Side-chain recognition between a minibinder and the PilZ protein of Sphingobium indicum

The target was the pilus assembly protein PilZ from Sphingobium indicum, with the sequence: MRHPAQFRTSTLKEPVMLVDLSSAGCRIETTGIHLAEGQRVVVRPQGFEGLCATVIWSDYGAAGLAFETPLYQPLVDHLCRLSNIAAEMTEIAA

The starting binder was a three-helix protein of 91 residues: GFSFAEMLARHLAIFTAAVEKLFKKLDDEEAEELLRKMKEYAKEMIEAIRRMEEAESEEEERKAEEEFEAFFDKYYSAAARLAEKLRKAKS

Modelled complex:
Amino acid sequence: MRHPAQFRTSTLKEPVMLVDLSSAGCRIETTGIHLAEGQRVVVRPQGFEGLCATVIWSDYGAAGLAFETPLYQPLVDHLCRLSNIAAEMTEIAA
Amino acid sequence: GFSFAEMLARHLAIFTAAVEKLFKKLDDEEAEELLRKMKEYAKEMIEAIRRMEEAESEEEERKAEEEFEAFFDKYYSAAARLAEKLRKAKS
Repeated sequence: MRHPAQFRTSTLKEPVMLVDLSSAGCRIETTGIHLAEGQRVVVRPQGFEGLCATVIWSDYGAAGLAFETPLYQPLVDHLCRLSNIAAEMTEIAA
Repeated sequence: GFSFAEMLARHLAIFTAAVEKLFKKLDDEEAEELLRKMKEYAKEMIEAIRRMEEAESEEEERKAEEEFEAFFDKYYSAAARLAEKLRKAKS
């Protein structure tokens, strides 16, 4: 699953790609920002309010986040199903 | 407040609009009907989410979740049929 999002810290705000979404957390792909383990951050999926999370690990170009409040699992499942059909339709229309 | 179900319902509305654009120049009555139904199903999902958030009992919450899932399945099925129609139009 890949979904555009806005990433925020106290000092920084940038677009990221939200990937590997689960009820407990996600992975983001960034443009090479460095984050500290344990740092509190906000991931805001396009069009909605932010998800409060804590950095579990960070690499240049990616980070693993744990949500402070677990996601509703059917939401995760539905986002994945819609992402698949959206990709198919986009390819067909190309 | 944050609501994951409302986030999904909003993304469904955005997805419906994008699909509608793909069929805008095709004079296809069935596609127009499917798109109209998708808009209806998205509305019903949003209403079900609202009832789930306002539920005062586990039974009310469970019924709202079942309704949400039922309308999502209908929405998804309509989108899948539109994908099939688009595939045929391109062949």

The site followed a target helix from Pro74 to Ala93, presenting nonpolar leucine, isoleucine and methionine side chains alongside His78, Arg81 and Glu88. Beside it lay target loops bearing Phe48, Glu49, Leu71 and Tyr72. The binder met this surface mainly with its first and third helices.

All structures and binding effects described here were predicted by computation, and none was measured. Each candidate was made from, and compared with, the best design so far, called the template.

The first candidate had tryptophan in place of Met7, alanine in place of Arg10 and leucine in place of Glu69. Met7 had rested on the target's Phe48 and Leu75, Arg10 on its Phe48, and Glu69 had hydrogen-bonded to its His78. With these edits, the complex was predicted to form less readily, and they were dropped. No reliable arrangement of the two chains emerged. Crowding by tryptophan or loss of the hydrogen bond may have contributed.

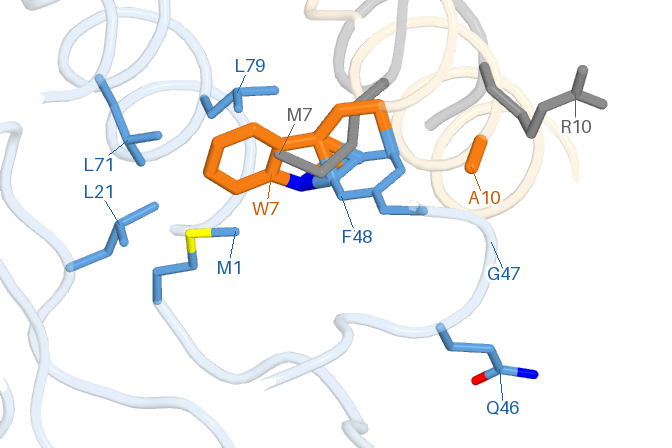
Tryptophan at binder position 7 and alanine at 10 near the target's Phe48, Leu71 and Leu79, with old side chains gray, new ones orange and target residues blue. The close-ups each come from a single predicted structure, whose polar contacts are dashed; the text follows the consensus of the predictions, so the two can differ.

The next candidate carried lysine in place of Ala83, which had touched the target's Met89. It was predicted to bind more tightly and became the template. The lysine lay along the target's Ile85, Met89 and Ile92 and formed a salt bridge with its Glu88, which no longer paired with the binder's Arg87. Lysine probably suited this spot because its hydrocarbon stem could cover nonpolar surface while its charged tip reached the acid.

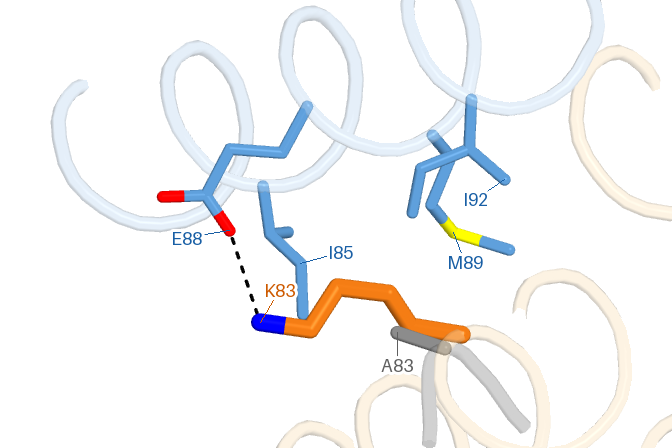
Lysine in place of binder Ala83, with the target's Ile85, Glu88, Met89 and Ile92.

Proline was then tried in place of Leu86, which had nestled against the target's Met89 and Ile92. Introduced into the template, this edit was a large setback for predicted binding and was discarded. The model offered no trustworthy complex. Proline lacks both leucine's reach and the backbone hydrogen that a helix needs, so packing and helix may have suffered together.

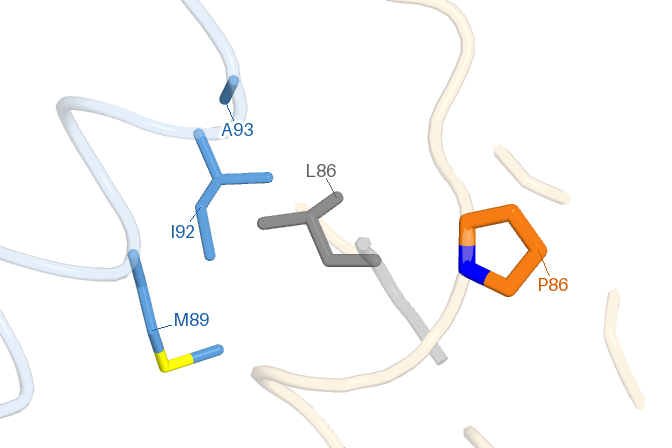
Proline in place of binder Leu86, overlaid on the template's pose beside the target's Met89, Ile92 and Ala93.

Another candidate had glutamine in place of Arg87, which now leaned on the target's Ile92. In predicted binding it was essentially unchanged, and arginine stayed. Glutamine made the same contact. With the binder's Lys83 already paired to the target's Glu88, a positive charge here was apparently dispensable.

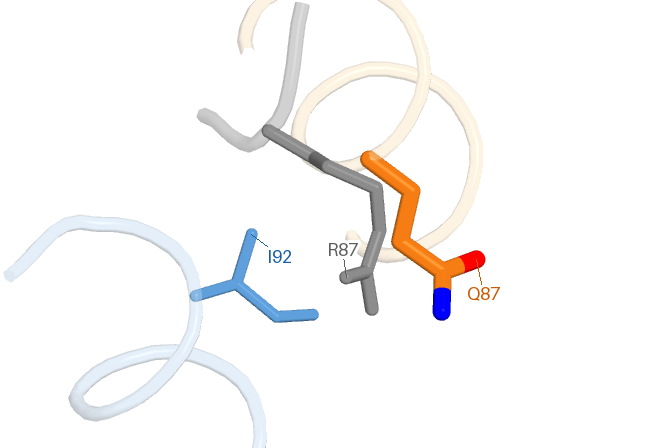
Glutamine in place of binder Arg87, beside the target's Ile92.

Leucine in place of Phe68 was combined with tyrosine in place of Phe72. Both phenylalanines had touched the target's His78, and Phe72 also its Arg81 and Leu82. The modelled interaction was about the same, so the template stood. The leucine only grazed the target's Tyr72, while the new tyrosine held the target's His78 and Leu82. The binder's Met7 picked up the target's Leu79, and its Ile49 the target's Leu75. A similar ring and these added contacts may have offset the losses.

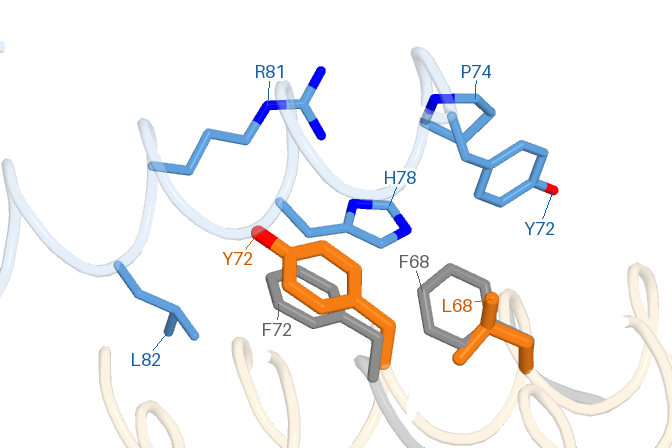
Leucine at binder position 68 and tyrosine at 72, with the target's Tyr72, His78, Arg81 and Leu82.

A further candidate had methionine in place of Leu22, a neighbor of the target's Met89, and leucine in place of Phe72, the ring against the target's His78, Arg81 and Leu82. Its complex was expected to form less readily, and neither edit was kept. Methionine added the target's Ala93, but leucine reached only its His78. The binder's Tyr76 gained hydrogen bonds to that histidine, while its Phe68 and Glu69 lost hold of it and its Tyr75 left the target's Leu82. Removing the ring may have unsettled this cluster.

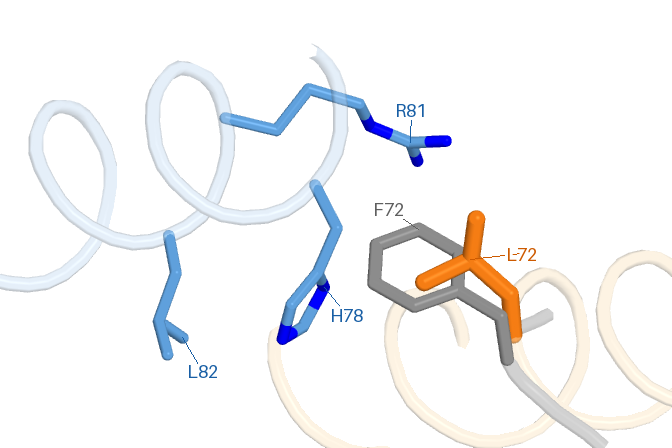
Leucine in place of binder Phe72, near the target's His78, Arg81 and Leu82.

Valine in place of Glu69 came with glutamine in place of Ala79. The glutamate had hydrogen-bonded to the target's His78, and the alanine had just brushed its Ile85 and Met89. This candidate was predicted to bind far less tightly and was set aside. Its placement on the target was uncertain. Valine could not supply the hydrogen bond, and glutamine may have been too large and polar for its surroundings.

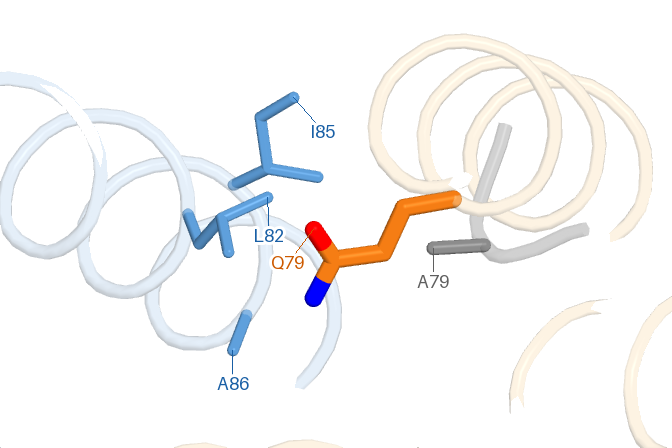
Glutamine in place of binder Ala79, near the target's Leu82, Ile85 and Ala86.

Next came lysine in place of Phe72 and asparagine in place of Leu86. The former residues had covered the target's His78, Arg81 and Leu82, and its Met89 and Ile92, respectively. The pair was a large setback for computed binding and was not retained. No dependable complex was found. Both edits put polar groups at nonpolar contacts, and the lysine may also have been repelled by the target's Arg81.

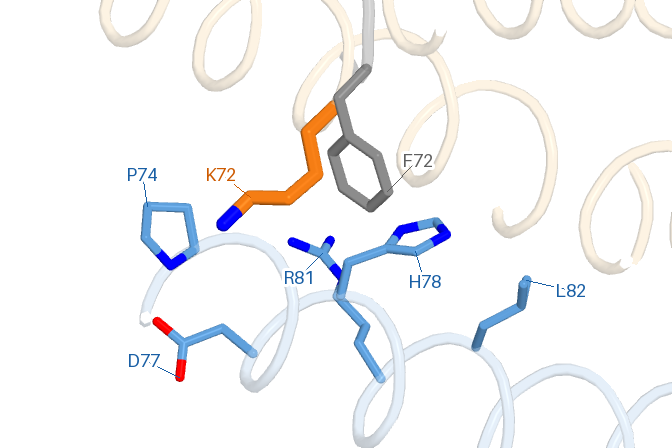
Lysine in place of binder Phe72, near the target's Asp77, His78, Arg81 and Leu82.

Another candidate combined tryptophan in place of Phe72, glutamate in place of Ala79 and valine in place of Arg87. On the target, Phe72 had met His78, Arg81 and Leu82, Ala79 had skimmed Ile85 and Met89, and Arg87 had touched Ile92. Predicted binding was severely impaired, and the template remained. Without a credible structure the cause was unclear, though an oversized ring or an acid against nonpolar surface was plausible.

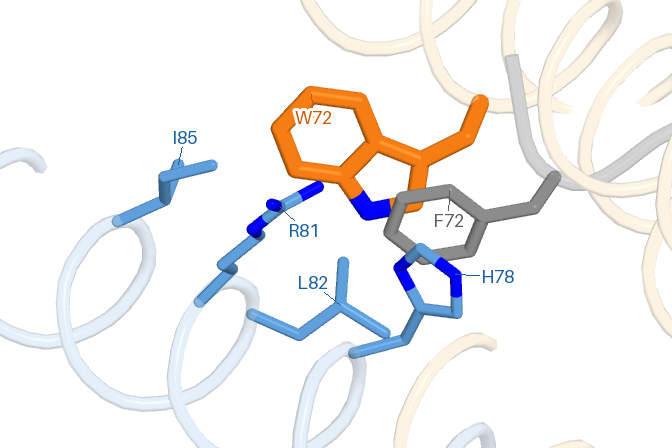
Tryptophan in place of binder Phe72, near the target's His78, Arg81, Leu82 and Ile85.

On the first helix, glutamine in place of Arg10 was paired with alanine in place of His11. In this template, Arg10 had formed a salt bridge with the target's Glu49 but also sat near its like-charged Arg44, and His11 had touched its Phe48, Leu79 and Leu82. The modelled interaction benefited, and this candidate became the template. Both new residues rested on the target's Phe48. Relief of charge repulsion, or removal of a polar ring from a nonpolar patch, may have outweighed the lost salt bridge.

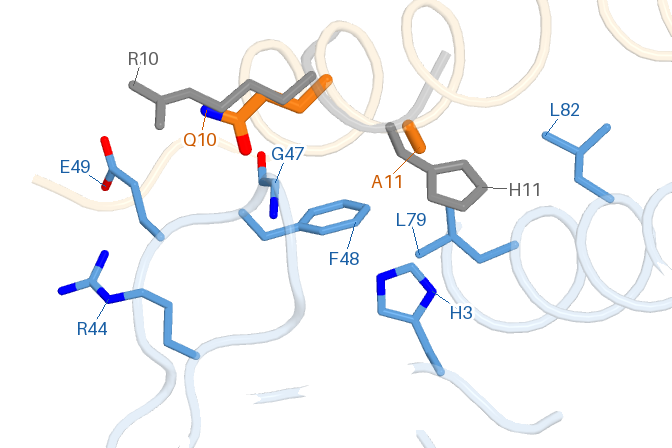
Glutamine at binder position 10 and alanine at 11, with the target's Arg44, Phe48, Glu49, Leu79 and Leu82.

Leucine was then put in place of Met7, which had lain against the target's Phe48, Leu75 and Leu79. The complex was predicted to form about as readily, and methionine stayed. Leucine kept the first two partners but missed Leu79, while the binder's Gln10 gained a hydrogen bond to the backbone of the target's Glu49. Either medium-sized nonpolar side chain seemed adequate.

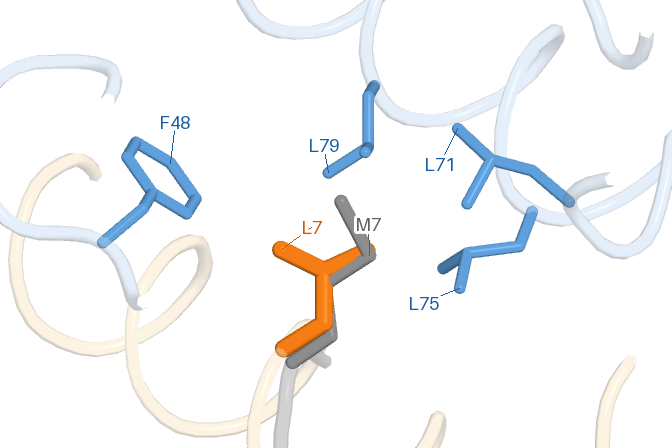
Leucine in place of binder Met7, with the target's Phe48, Leu71, Leu75 and Leu79.

The following candidate had glutamate in place of Gln10, phenylalanine in place of Tyr76 and isoleucine in place of Leu86. Their predecessors had touched, in turn, the target's Phe48, its Arg81 and Ile85, and its Met89 and Ile92. It was expected to bind less tightly and was dropped. Those contacts all survived, and the glutamate added the target's Gly47 and the isoleucine its Ala93, so contacts did not explain the decline. A negative charge near the target's Glu49 was one possible cost.

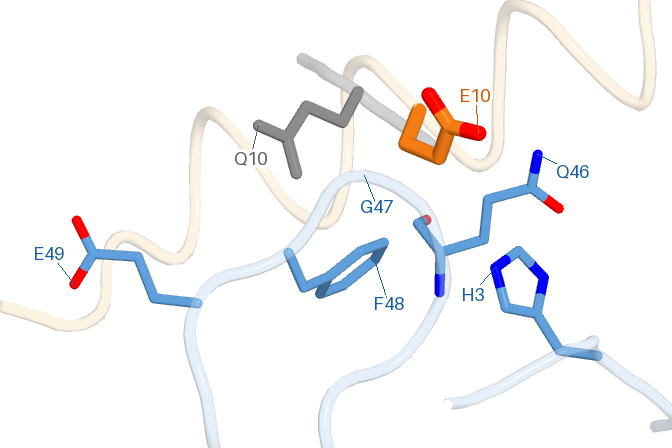
Glutamate in place of binder Gln10, near the target's Gly47, Phe48 and Glu49.

Proline in place of Phe72 was tried with lysine in place of Ala80. The ring had spanned the target's His78, Arg81 and Leu82, whereas the alanine had hardly reached its Ile85. The edits were a setback for predicted binding and were discarded. Proline touched only the target's His78, and lysine found no lasting partner. The binder's Tyr76 took over from its Glu69 in hydrogen bonding to that histidine. Its Leu12 gained the target's Leu82, and its Ile49 lost the target's Tyr72. Lost ring packing and helix strain were likely costs.

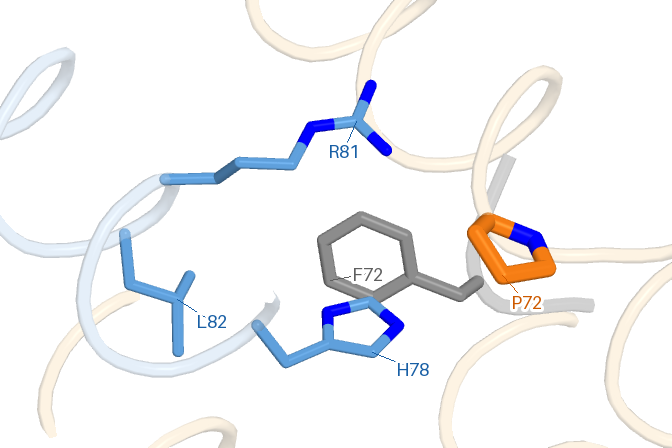
Proline in place of binder Phe72, near the target's His78, Arg81 and Leu82.

Lysine in place of Glu6 was joined by methionine in place of Ile49. The glutamate had been at the fringe of the target's Glu49, and the isoleucine against its Tyr72. Predicted binding was improved, and both edits entered the template. Lysine formed a salt bridge with the target's Glu49, while methionine kept the tyrosine contact. Turning like charges into an opposite pair was the likeliest reason, although neither edit was tested alone.

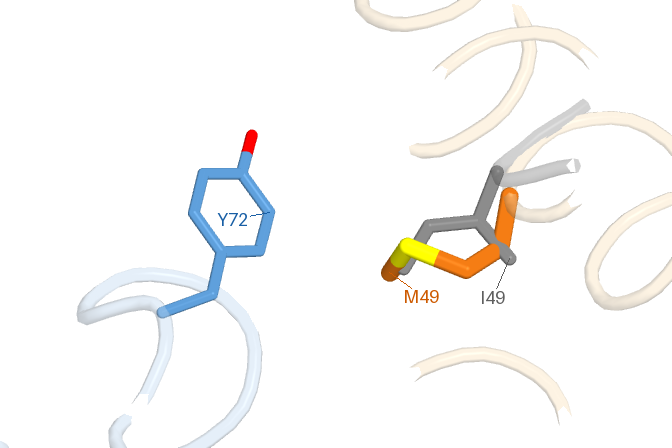
Methionine in place of binder Ile49, beside the target's Tyr72.

Another candidate had methionine in place of both Ile14 and Tyr76. The isoleucine had rested on the target's Gly47 and Phe48, and the tyrosine on its Arg81 and Ile85. The computed interaction suffered, and the template was retained. Met14 preserved the old contacts, but Met76 held only the target's Ile85. The binder's Glu65, Phe72 and Lys83 also lost the target's Tyr72, Leu82 and Ile85, respectively. The losses suggested that the tyrosine had helped seat the third helix.

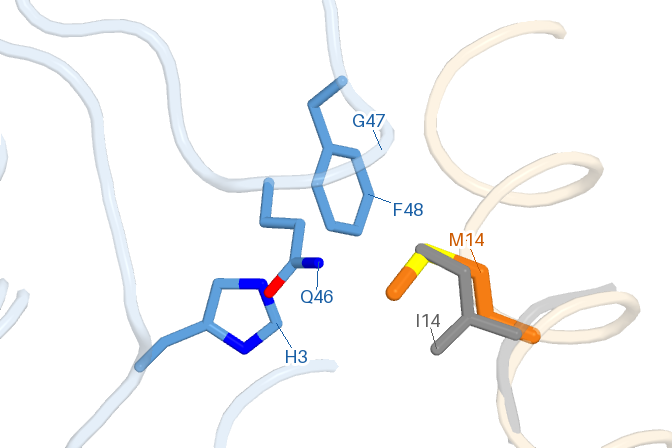
Methionine in place of binder Ile14, near the target's Gln46, Gly47 and Phe48.

Valine in place of Phe4 came with tyrosine in place of Met49. Both former residues had touched the target's Tyr72, and Phe4 also its Leu71 and Leu75. The complex was expected to form about as readily, and neither edit was adopted. Valine gave up only the target's Leu71, and the new tyrosine lay against the target's Tyr72. A ring at position 4 thus appeared unnecessary, unless the new one at 49 compensated.

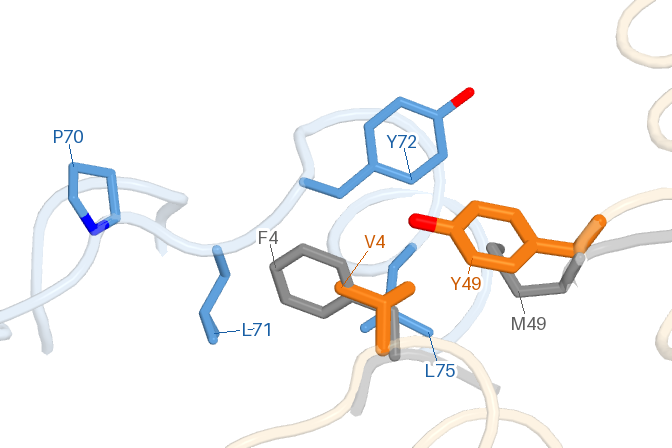
Valine at binder position 4 and tyrosine at 49, with the target's Pro70, Leu71, Tyr72 and Leu75.

Isoleucine in place of Glu65 and leucine in place of Glu69 replaced residues that had hydrogen-bonded to the target's Tyr72 and His78, respectively. This candidate was predicted to bind less tightly and was set aside. Isoleucine still met the tyrosine, but leucine scarcely reached the histidine. The binder's Met49 gained the target's Leu75, and its Lys83 lost the target's Ile85. Nonpolar contact seemed a poor substitute for hydrogen bonds to these polar rings.

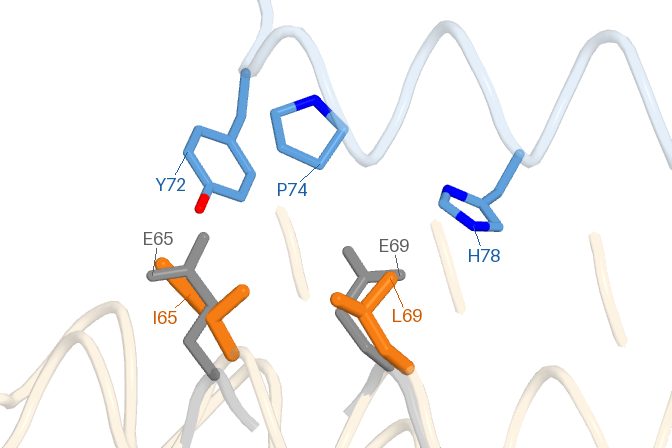
Isoleucine at binder position 65 and leucine at 69, with the target's Tyr72, Pro74 and His78.

Tyrosine was next put in place of both Gly1 and Lys90. The glycine had grazed the target's Glu49, while the lysine had lain on its Ile92 and Ala93 and hydrogen-bonded to the latter's backbone. The change was neutral for predicted binding and was not kept. Tyr1 remained marginal, and Tyr90 preserved the packing without the hydrogen bond, as the binder's Phe68 gained the target's Tyr72. The chain ends appeared tolerant.

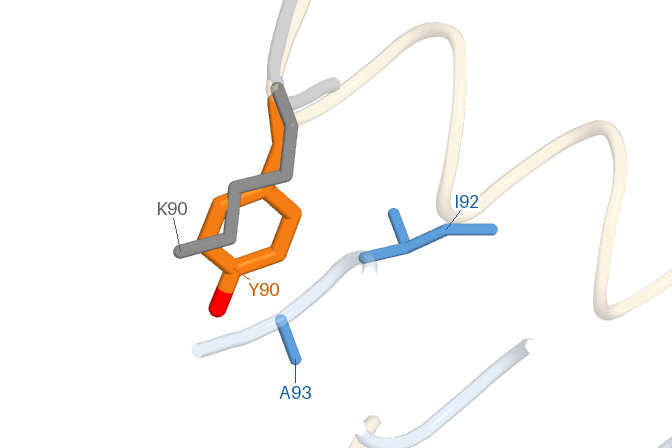
Tyrosine in place of binder Lys90, beside the target's Ile92 and Ala93.

A candidate then combined glutamine in place of Phe4 with methionine in place of both Ile14 and Ala18. Phe4 had touched the target's Leu71, Tyr72 and Leu75, Ile14 its Gly47 and Phe48, and Ala18 had no regular partner. Predicted binding was improved, and the candidate became the template. Glutamine kept the packing and added hydrogen bonds to the backbone of the target's Pro70 and Tyr72. Met14 matched the old contacts, and Met18 reached the target's Ala86. The binder's Tyr76 gained a hydrogen bond to the target's His78 and its Met49 gained the target's Leu75, while its Phe72 and Lys83 lost the target's Arg81 and Ile85, respectively. The backbone bonds and the added reach at 18 were plausible causes, but no edit was isolated.

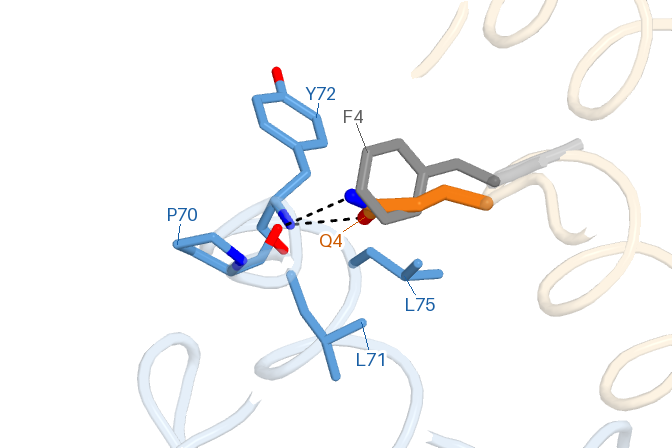
Glutamine in place of binder Phe4, with the target's Pro70, Leu71, Tyr72 and Leu75.

That design was the best overall, with a confidently modelled interface and predicted binding far better than at the start. It carried the new residues Gln4, Lys6, Gln10, Ala11, Met14, Met18, Met49 and Lys83 in the sequence: GFSQAKMLAQALAMFTAMVEKLFKKLDDEEAEELLRKMKEYAKEMIEAMRRMEEAESEEEERKAEEEFEAFFDKYYSAAARLKEKLRKAKS

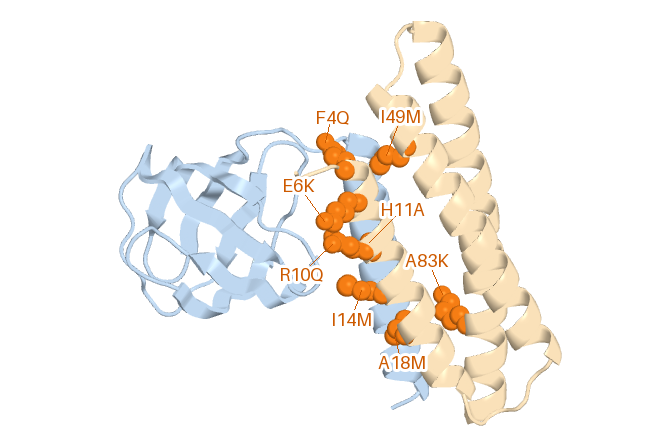
The whole final complex, with the target pale blue, the binder pale orange and side chains that differ from the start as orange spheres.

The predictions favored nonpolar cover along the target's helix. This meant phenylalanine, or perhaps tyrosine, at binder position 72 against the target's His78 and Leu82, tyrosine at 76 against its Arg81 and Ile85, and leucine at 86 against its Met89 and Ile92. Around the target's Phe48 they favored methionine or leucine at 7, and neutral glutamine at 10 together with a small residue at 11. The binder's Phe15, Met18, Val19 and Leu22 extended the cover toward the target's Ala86 and Met89.

Around that surface, the predictions favored matched polar partners: lysine at binder position 83 for the target's Glu88, lysine at 6 for its Glu49, glutamates at 65 and 69 for its Tyr72 and His78, and glutamine at 4 for its loop backbone. Only the gain from Lys83 was shown by a single edit. The predictions disfavored proline in the third helix, most clearly at 86. With less certainty, since the edits came in groups, they also disfavored tryptophan at 7 or 72, nonaromatic residues at 72 or 76, larger polar residues at 79, asparagine at 86 and nonpolar replacements for Glu69.